The starting design was a nanobody modelled against a YqcC-like domain-containing protein from Armatimonadota, with its CDR3 loop lying across target helices and an adjoining proline-rich loop. All structures and binding effects described here were computed, not measured.

Target sequence: MNKSEQLRQAFENIVNEMKTCGAWDAPAPAPEAYENMGAFGMKTMALEQWLKYVFVPAVQECVDGKRPWPPTSSVGAHAIREFDGANDRAELVSRLCEFDHLFRG

Starting nanobody: EVQLQASGGGFVQPGGSLRLSCAASGYTSSTYDVGWFRQAPGKEREFVSAIFTRPGTTTYYADSVKGRFTISRDNSKNTVYLQMNSLRAEDTATYYCAPVYLFGFDPNLSDLDYWGQGTQVTVSS

Co-folded model of the target and the binder:
Amino acid sequence: MNKSEQLRQAFENIVNEMKTCGAWDAPAPAPEAYENMGAFGMKTMALEQWLKYVFVPAVQECVDGKRPWPPTSSVGAHAIREFDGANDRAELVSRLCEFDHLFRG
Amino acid sequence: EVQLQASGGGFVQPGGSLRLSCAASGYTSSTYDVGWFRQAPGKEREFVSAIFTRPGTTTYYADSVKGRFTISRDNSKNTVYLQMNSLRAEDTATYYCAPVYLFGFDPNLSDLDYWGQGTQVTVSS
Repeated sequence: MNKSEQLRQAFENIVNEMKTCGAWDAPAPAPEAYENMGAFGMKTMALEQWLKYVFVPAVQECVDGKRPWPPTSSVGAHAIREFDGANDRAELVSRLCEFDHLFRG
Repeated sequence: EVQLQASGGGFVQPGGSLRLSCAASGYTSSTYDVGWFRQAPGKEREFVSAIFTRPGTTTYYADSVKGRFTISRDNSKNTVYLQMNSLRAEDTATYYCAPVYLFGFDPNLSDLDYWGQGTQVTVSS
């Protein structure tokens, strides 16, 4: 499987796991939450909100060739810290780490 | 892979203004979100401003430049501008523009191909 196919598959696995574990039920942030949201949305929203409403659309644009892929990804590393102790998020963290591993780093 | 090229630097007196430009060097068919960064000698590179193209254009500014700098995009020229007003000696630095990403950017990234060449801004006291 080439890198582009691996990235698409890892992205799909993240979305599927978000639906399975309940992270996909995150409510949309208020419009103000996108202002100065910080890395991973940490200043203004929950990580589940950032994943669904910022990360997923951004990755979809990359998959569609509308935007370039970033040179690195650390979403998994952040998710490990943010979801520490949240057993119902463990598989989601794993999928995010697998995604990160496809990037140079 | 794309590089963005910053231009428009120069020498200016305190209180003066400059406008920097950021454009793709070479061919590109992709749309980019753009960030401005600066690095003074002996200091780490720091974030200055960014513009994201999403429903509703979104701009961000470092606290040190908020109210003095304005980032904008001219879609007809595929160029991003940084208008710098009320310049101070502390604004002296090499300014870089680079693609930014909502999920995968680290401003401490040392990959030289990522940053391209900068443009020097010198605010003489």

Residues are numbered sequentially along each chain, not by an antibody scheme, and all swaps are in the binder. Binder Phe103 sat among target Trp50, Phe55, Ala58, Val59, Pro70 and Phe99, while its neighbour Leu102 rested on target Val54. Binder Tyr101 lay along target Pro68 to Pro71, and in CDR1, Asp33 formed a salt bridge with target Arg67.

Round 1 combined p.Asp33Leu, p.Leu102Trp, p.Gly104Glu and p.Leu109Arg, and computed binding fell sharply against the parent, meaning the best design so far. The variant could not be placed reliably. Removing the charge facing target Arg67 and crowding target Val54 were both plausible causes.

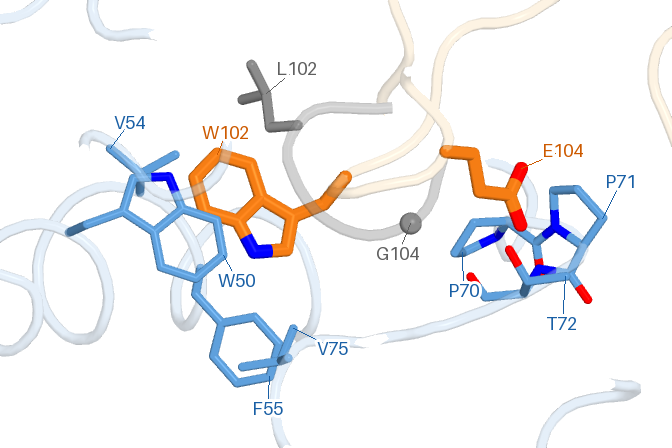
The p.Leu102Trp and p.Gly104Glu swaps are overlaid on the parent's pose near target Val54 and Thr72, with old side chains gray, new ones orange and target residues blue. Here and below, any dashes link polar atoms that lie close in one sampled model; the text follows the consensus of the predictions, so the two can differ.

Round 2, p.Gly104Ser, left computed binding essentially unchanged, and the parent stayed. A backbone hydrogen bond to target Thr72 gave way to packing on target Pro70, while binder Tyr61 gained one to target Asn36, apparently an even trade.

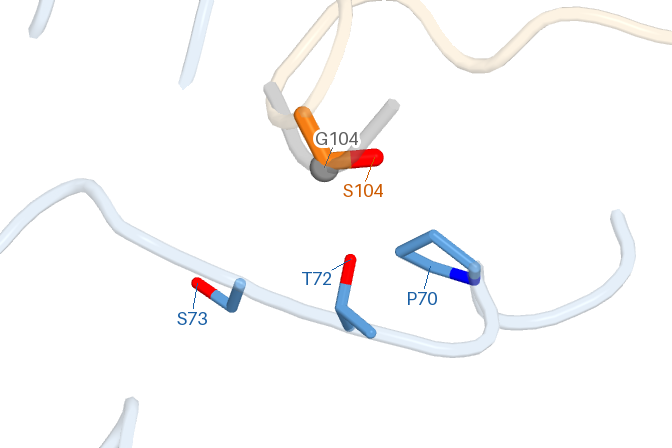
The p.Gly104Ser swap is shown with target Pro70, Thr72 and Ser73.

With p.Arg54Tyr, p.Thr58Gly, p.Phe103Val and p.Tyr114Gly, round 3 came out behind in the prediction. No dependable pose emerged. Of the replaced residues only Phe103 had been deeply engaged, so valine may have underfilled its hydrophobic pocket, though that swap was not isolated.

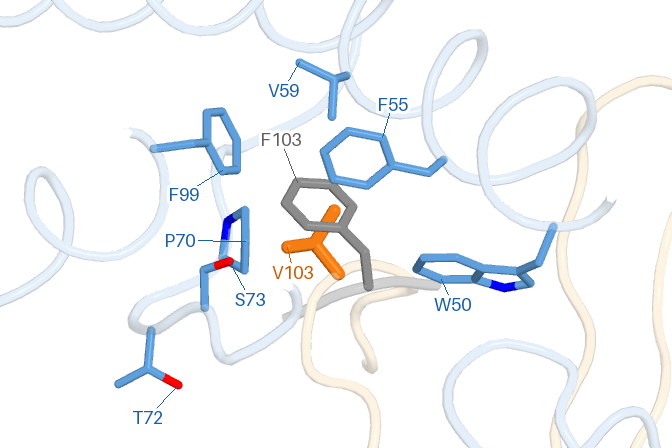
The p.Phe103Val swap is shown among target Trp50, Phe55, Val59 and Phe99.

In round 4, p.Tyr101Val sent computed binding far down. Tyrosine had spanned target Pro68, Trp69, Pro70 and Pro71, and without it the pose was uncertain. A short, branched, nonpolar side chain probably could neither cover that surface nor offer hydrogen bonds instead.

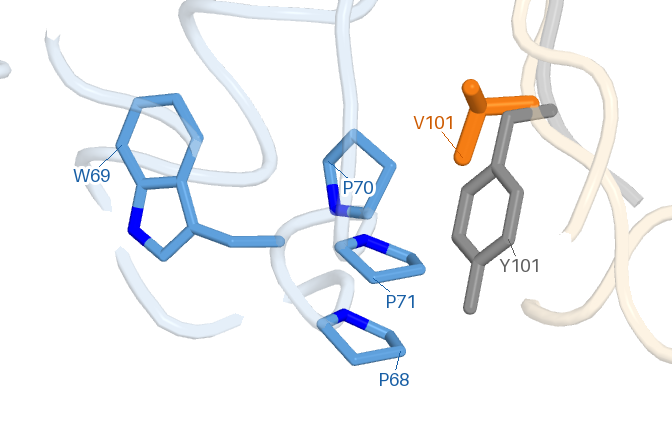
The p.Tyr101Val swap appears beside target Pro68 to Pro71.

Round 5 brought p.Ser30Arg, p.Asp33Tyr, p.Tyr101Phe and p.Gly104Asn, and finished far behind in the prediction. Phenylalanine preserved the ring at 101, but the acid paired with target Arg67 was gone. With several swaps and no trustworthy pose, the cause remained open.

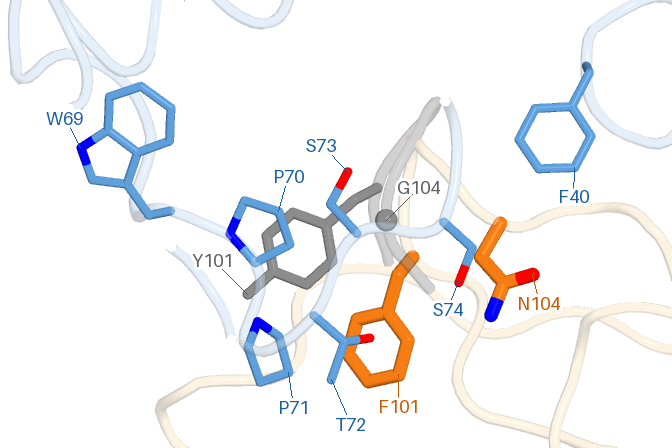
The p.Tyr101Phe and p.Gly104Asn swaps appear with target Trp69 to Ser74.

Round 6 paired p.Thr31Ile with p.Thr53Val, and computed binding went up, making this the parent. Thr31 had only grazed the target, whereas Ile31 lay against target Glu61, Lys66 and Arg67 and shared a backbone hydrogen bond with that lysine. Isoleucine may have suited the hydrocarbon stems of these charged residues. Binder position 53 lost its faint contact with target Arg67.

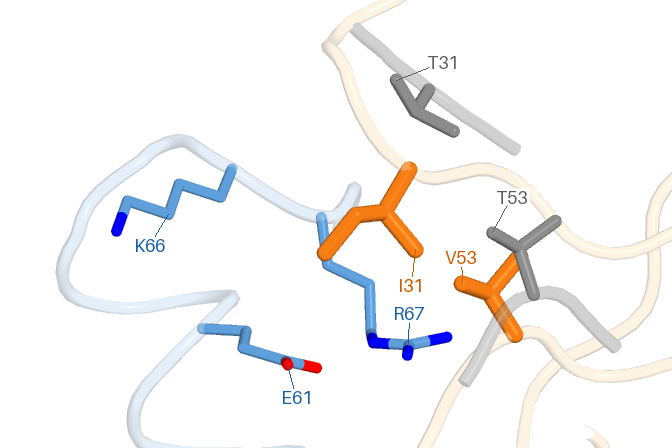
The p.Thr31Ile and p.Thr53Val swaps are shown with target Glu61, Lys66 and Arg67.

In round 7, p.Arg54Val, p.Thr59Met, p.Tyr101Asn and p.Phe105Ser came out ahead in the prediction and were all kept. Asn101 retained tyrosine's contact with target Pro70 and added hydrogen bonds to target Thr72, including its backbone, so polar pairing may have replaced ring packing. Binder Val54 met target Val54, Ser105 brushed target Phe40, and position 59 lost its backbone bond to target Asn36. Binder Tyr32 took over from Ile31 on target Lys66 and Arg67. No single swap could be credited.

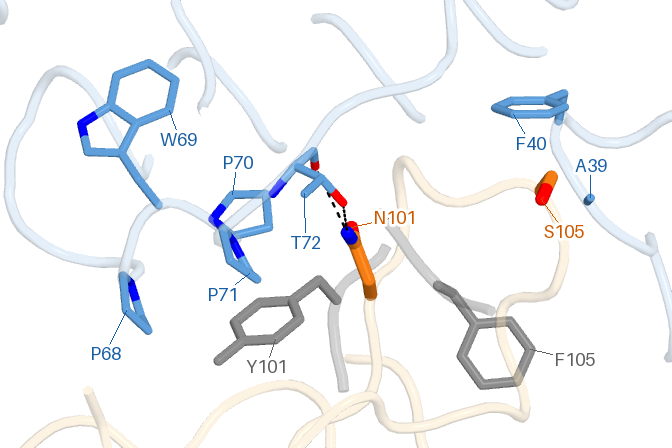
The p.Tyr101Asn and p.Phe105Ser swaps appear with target Phe40, Pro70 and Thr72.

Round 8, p.Tyr32Asp with p.Val53Lys, drew level in the prediction and was not kept. Asp32 touched target Arg67 but gave up tyrosine's contacts with target Lys66 and Pro68, perhaps offset by charge attraction. Lys53 preserved a backbone hydrogen bond to the same arginine.

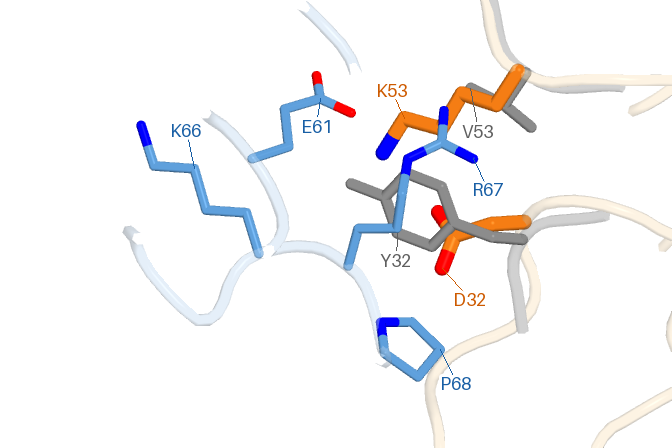
The p.Tyr32Asp and p.Val53Lys swaps are shown near target Lys66, Arg67 and Pro68.

After p.Pro55Arg, p.Leu102Lys, p.Phe103Leu and p.Pro107Val in round 9, computed binding dropped steeply. The pose was unresolved. Lysine put a charge where leucine had met target Val54, and position 103 lost its ring, either of which could have disrupted the hydrophobic centre of the interface.

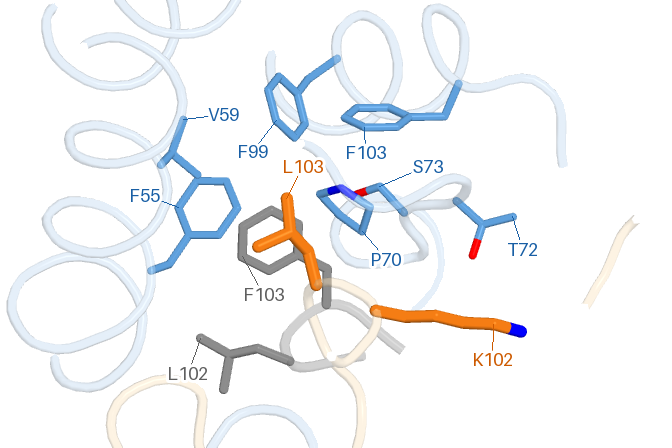
The p.Phe103Leu and p.Leu102Lys swaps appear with target Phe55, Val59 and Phe99.

Round 10 introduced p.Ser30Gly, p.Tyr32Thr, p.Pro55Ile and p.Asn101Leu, and came out far behind in the prediction. No credible placement was found. Leucine's side chain could not reproduce asparagine's hydrogen bonds to target Thr72, a likely contributor, and the ring against target Lys66 was also removed.

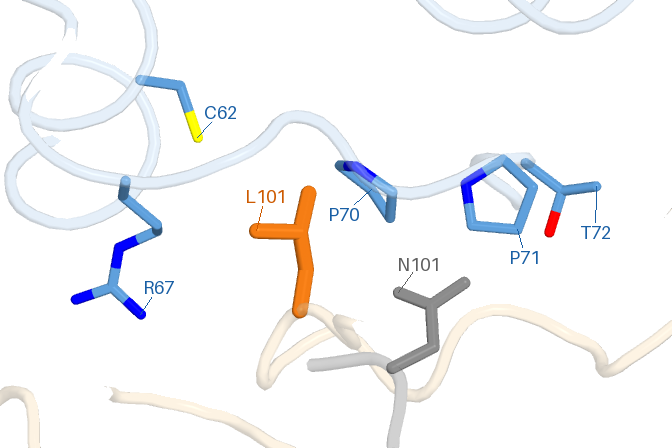
The p.Asn101Leu swap is shown beside target Pro70, Pro71 and Thr72.

With p.Tyr32Trp in round 11, computed binding held steady and the parent remained. Tryptophan kept tyrosine's packing and its hydrogen bond to the backbone of target Lys66. It also reached target Glu61, without evident benefit.

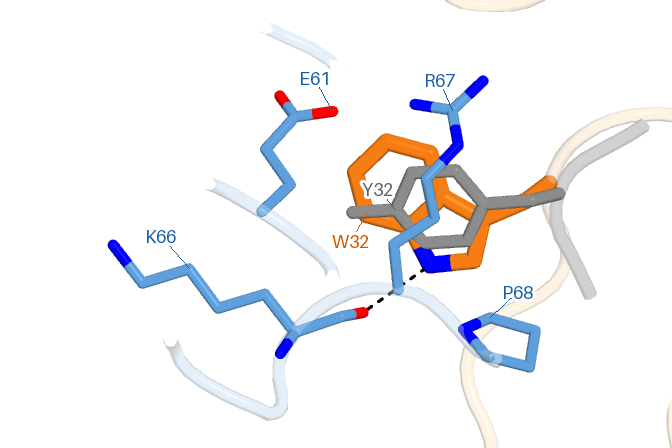
The p.Tyr32Trp swap appears with target Glu61, Lys66, Arg67 and Pro68.

Round 12 joined p.Asp33Glu, p.Pro55Arg, p.Pro107Ile and p.Asp111Asn, and computed binding went far down. Glu33 kept the salt bridge, and Arg55 engaged target Tyr34 and Tyr53, which proline had only skimmed. However, position 107 left target Ala39, binder Asn101 left target Pro70, and binder Tyr60 lost its hydrogen bond to target Gly38. These mixed changes did not clearly explain so large a fall.

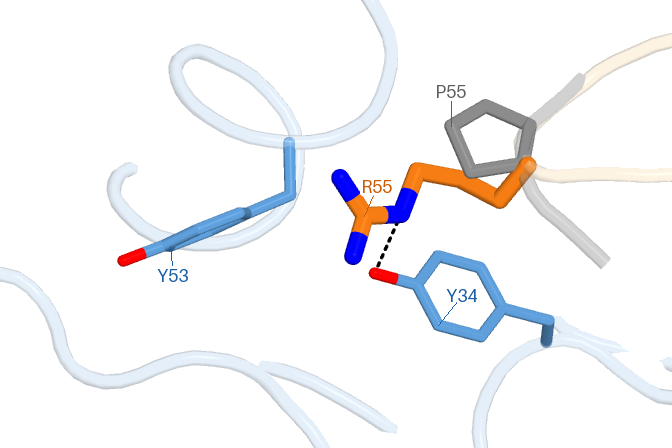
The p.Pro55Arg swap is shown with target Tyr34 and Tyr53.

In round 13, p.Ser30Asp, p.Asp33Ile, p.Phe103Leu and p.Asp111Glu put the design far behind in the prediction. It found no reliable pose, plausibly because it lacked both the salt bridge to target Arg67 and the aromatic ring in the pocket.

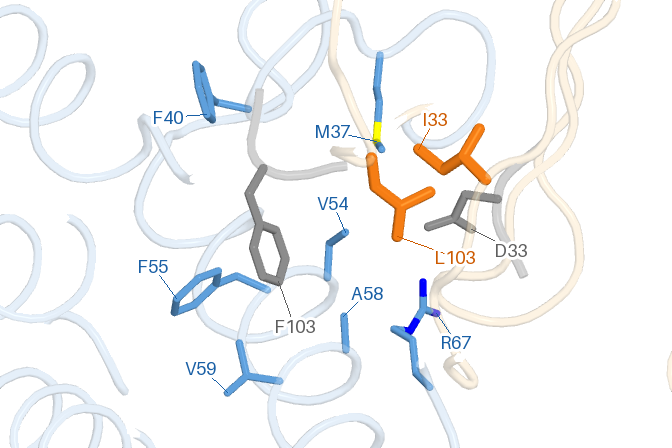
The p.Phe103Leu and p.Asp33Ile swaps are overlaid on the parent's pose near target Phe55, Val59 and Arg67.

Round 14 made p.Asn101Asp, and computed binding went down heavily. The binder's position became uncertain. Aspartate resembles asparagine in shape but is charged and cannot donate a side-chain hydrogen bond, which suggested that pairing with target Thr72 depended on the neutral amide.

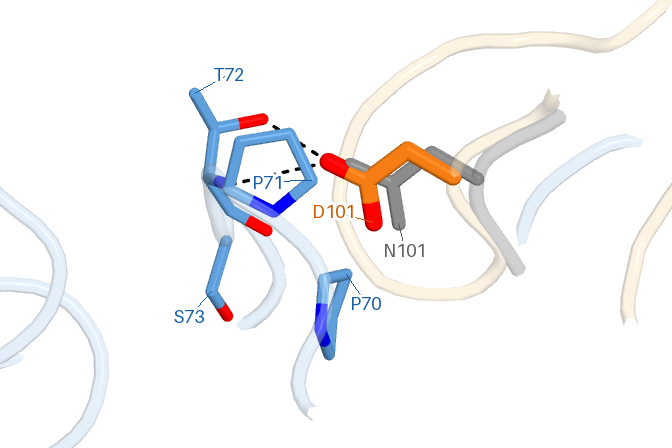
The p.Asn101Asp swap appears beside target Pro70 to Ser73.

The round 15 pair, p.Thr58Ala and p.Gly104Arg, came out ahead in the prediction and entered the parent. Binder position 58 exchanged a hydrogen bond to the backbone of target Tyr34 for packing on that residue and target Met37, while binder Met59 gained a backbone bond to the same tyrosine. Arg104 hydrogen-bonded to target Thr72, where glycine had made only glancing contacts nearby. Either swap could have supplied the gain.

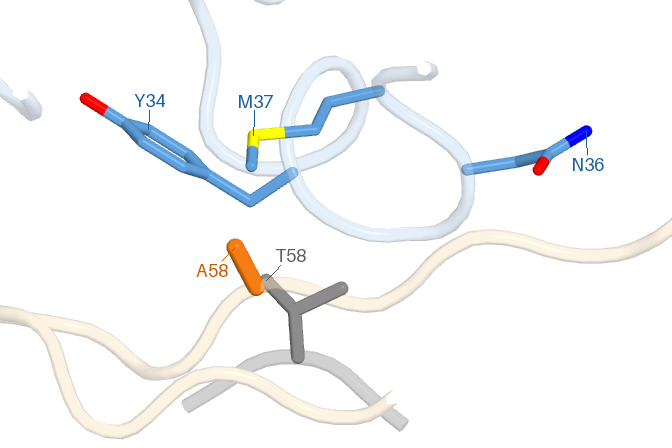
The p.Thr58Ala swap is shown with target Tyr34, Asn36 and Met37.

Round 16, p.Arg104Asp with p.Ser105Thr, roughly tied in the prediction and was not carried forward. Asp104 still hydrogen-bonded to target Thr72 and added target Ser74, while Thr105 rested on target Phe40 as serine had. The sign of the charge at 104 seemed to matter little.

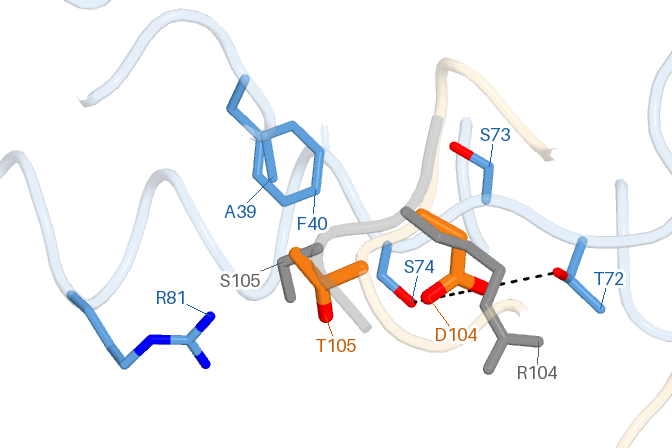
The p.Arg104Asp and p.Ser105Thr swaps appear with target Phe40, Thr72 and Ser74.

Under p.Asp33Trp in round 17, computed binding fell a long way. Tryptophan leaned on target Ala58 and Arg67 in place of the salt bridge, the pose shifted, and binder Tyr32 and Val53 lost contacts with that arginine. Bulk appeared a poor substitute for complementary charge.

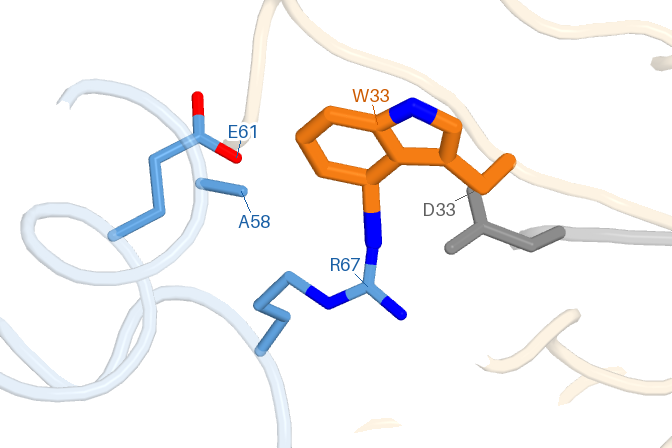
The p.Asp33Trp swap is shown with target Ala58, Glu61 and Arg67.

In round 18, p.Ser29Leu raised computed binding and was kept. Neither residue contacted the target consistently. Binder Ile31 gained packing on target Pro68 and binder Tyr32 lost it on target Arg67, which did not readily explain the gain.

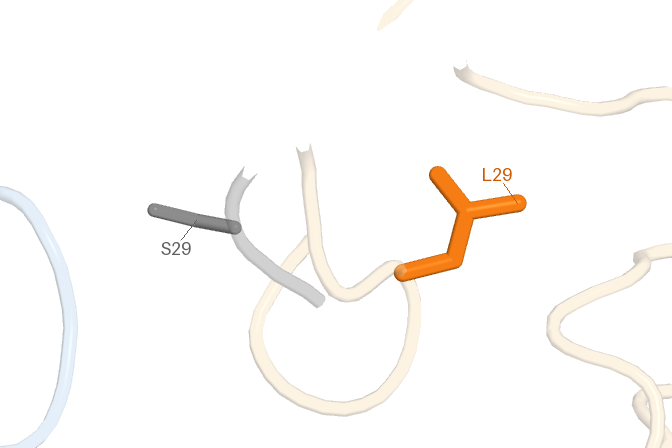
The p.Ser29Leu swap is shown with the old binder overlaid on the new pose and no target residue close enough to draw.

This variant was the best overall, far ahead of the start in the prediction. It carried p.Ser29Leu, p.Thr31Ile, p.Thr53Val, p.Arg54Val, p.Thr58Ala, p.Thr59Met, p.Tyr101Asn, p.Gly104Arg and p.Phe105Ser. Its interface was confidently modelled, although Arg104 no longer showed a steady contact.

Final nanobody: EVQLQASGGGFVQPGGSLRLSCAASGYTLSIYDVGWFRQAPGKEREFVSAIFVVPGTAMYYADSVKGRFTISRDNSKNTVYLQMNSLRAEDTATYYCAPVNLFRSDPNLSDLDYWGQGTQVTVSS

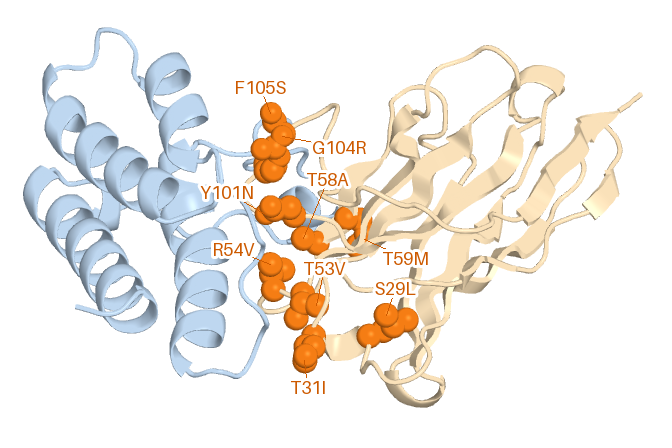
The whole final complex is shown with the target pale blue, the binder pale orange and side chains that differ from the start as orange spheres.

The predictions favored a binder with aspartate at 33 facing target Arg67 and asparagine at 101 pairing with target Thr72. Tyrosine also served at 101, but valine or aspartate there, or tryptophan at 33, each sharply lowered computed binding. The predictions also favored keeping binder Phe103 in the pocket lined by target Phe55, Val59 and Phe99, with binder Leu102 on target Val54. Designs with a smaller residue at 103, or a charged or bulkier one at 102, fell behind, though always with other swaps present.

Around this centre, the favored binder had nonpolar side chains at 29, 31, 53, 54 and 58, while positions 32 and 104 tolerated varied chemistry. Its Met59, Tyr60 and Tyr61 ran along target Tyr34 to Ala39, and its Asp63 paired with target Lys43. Added bulk or extra contacts did not by themselves raise predicted binding, and every design that advanced kept the salt bridge and the aromatic ring in the pocket.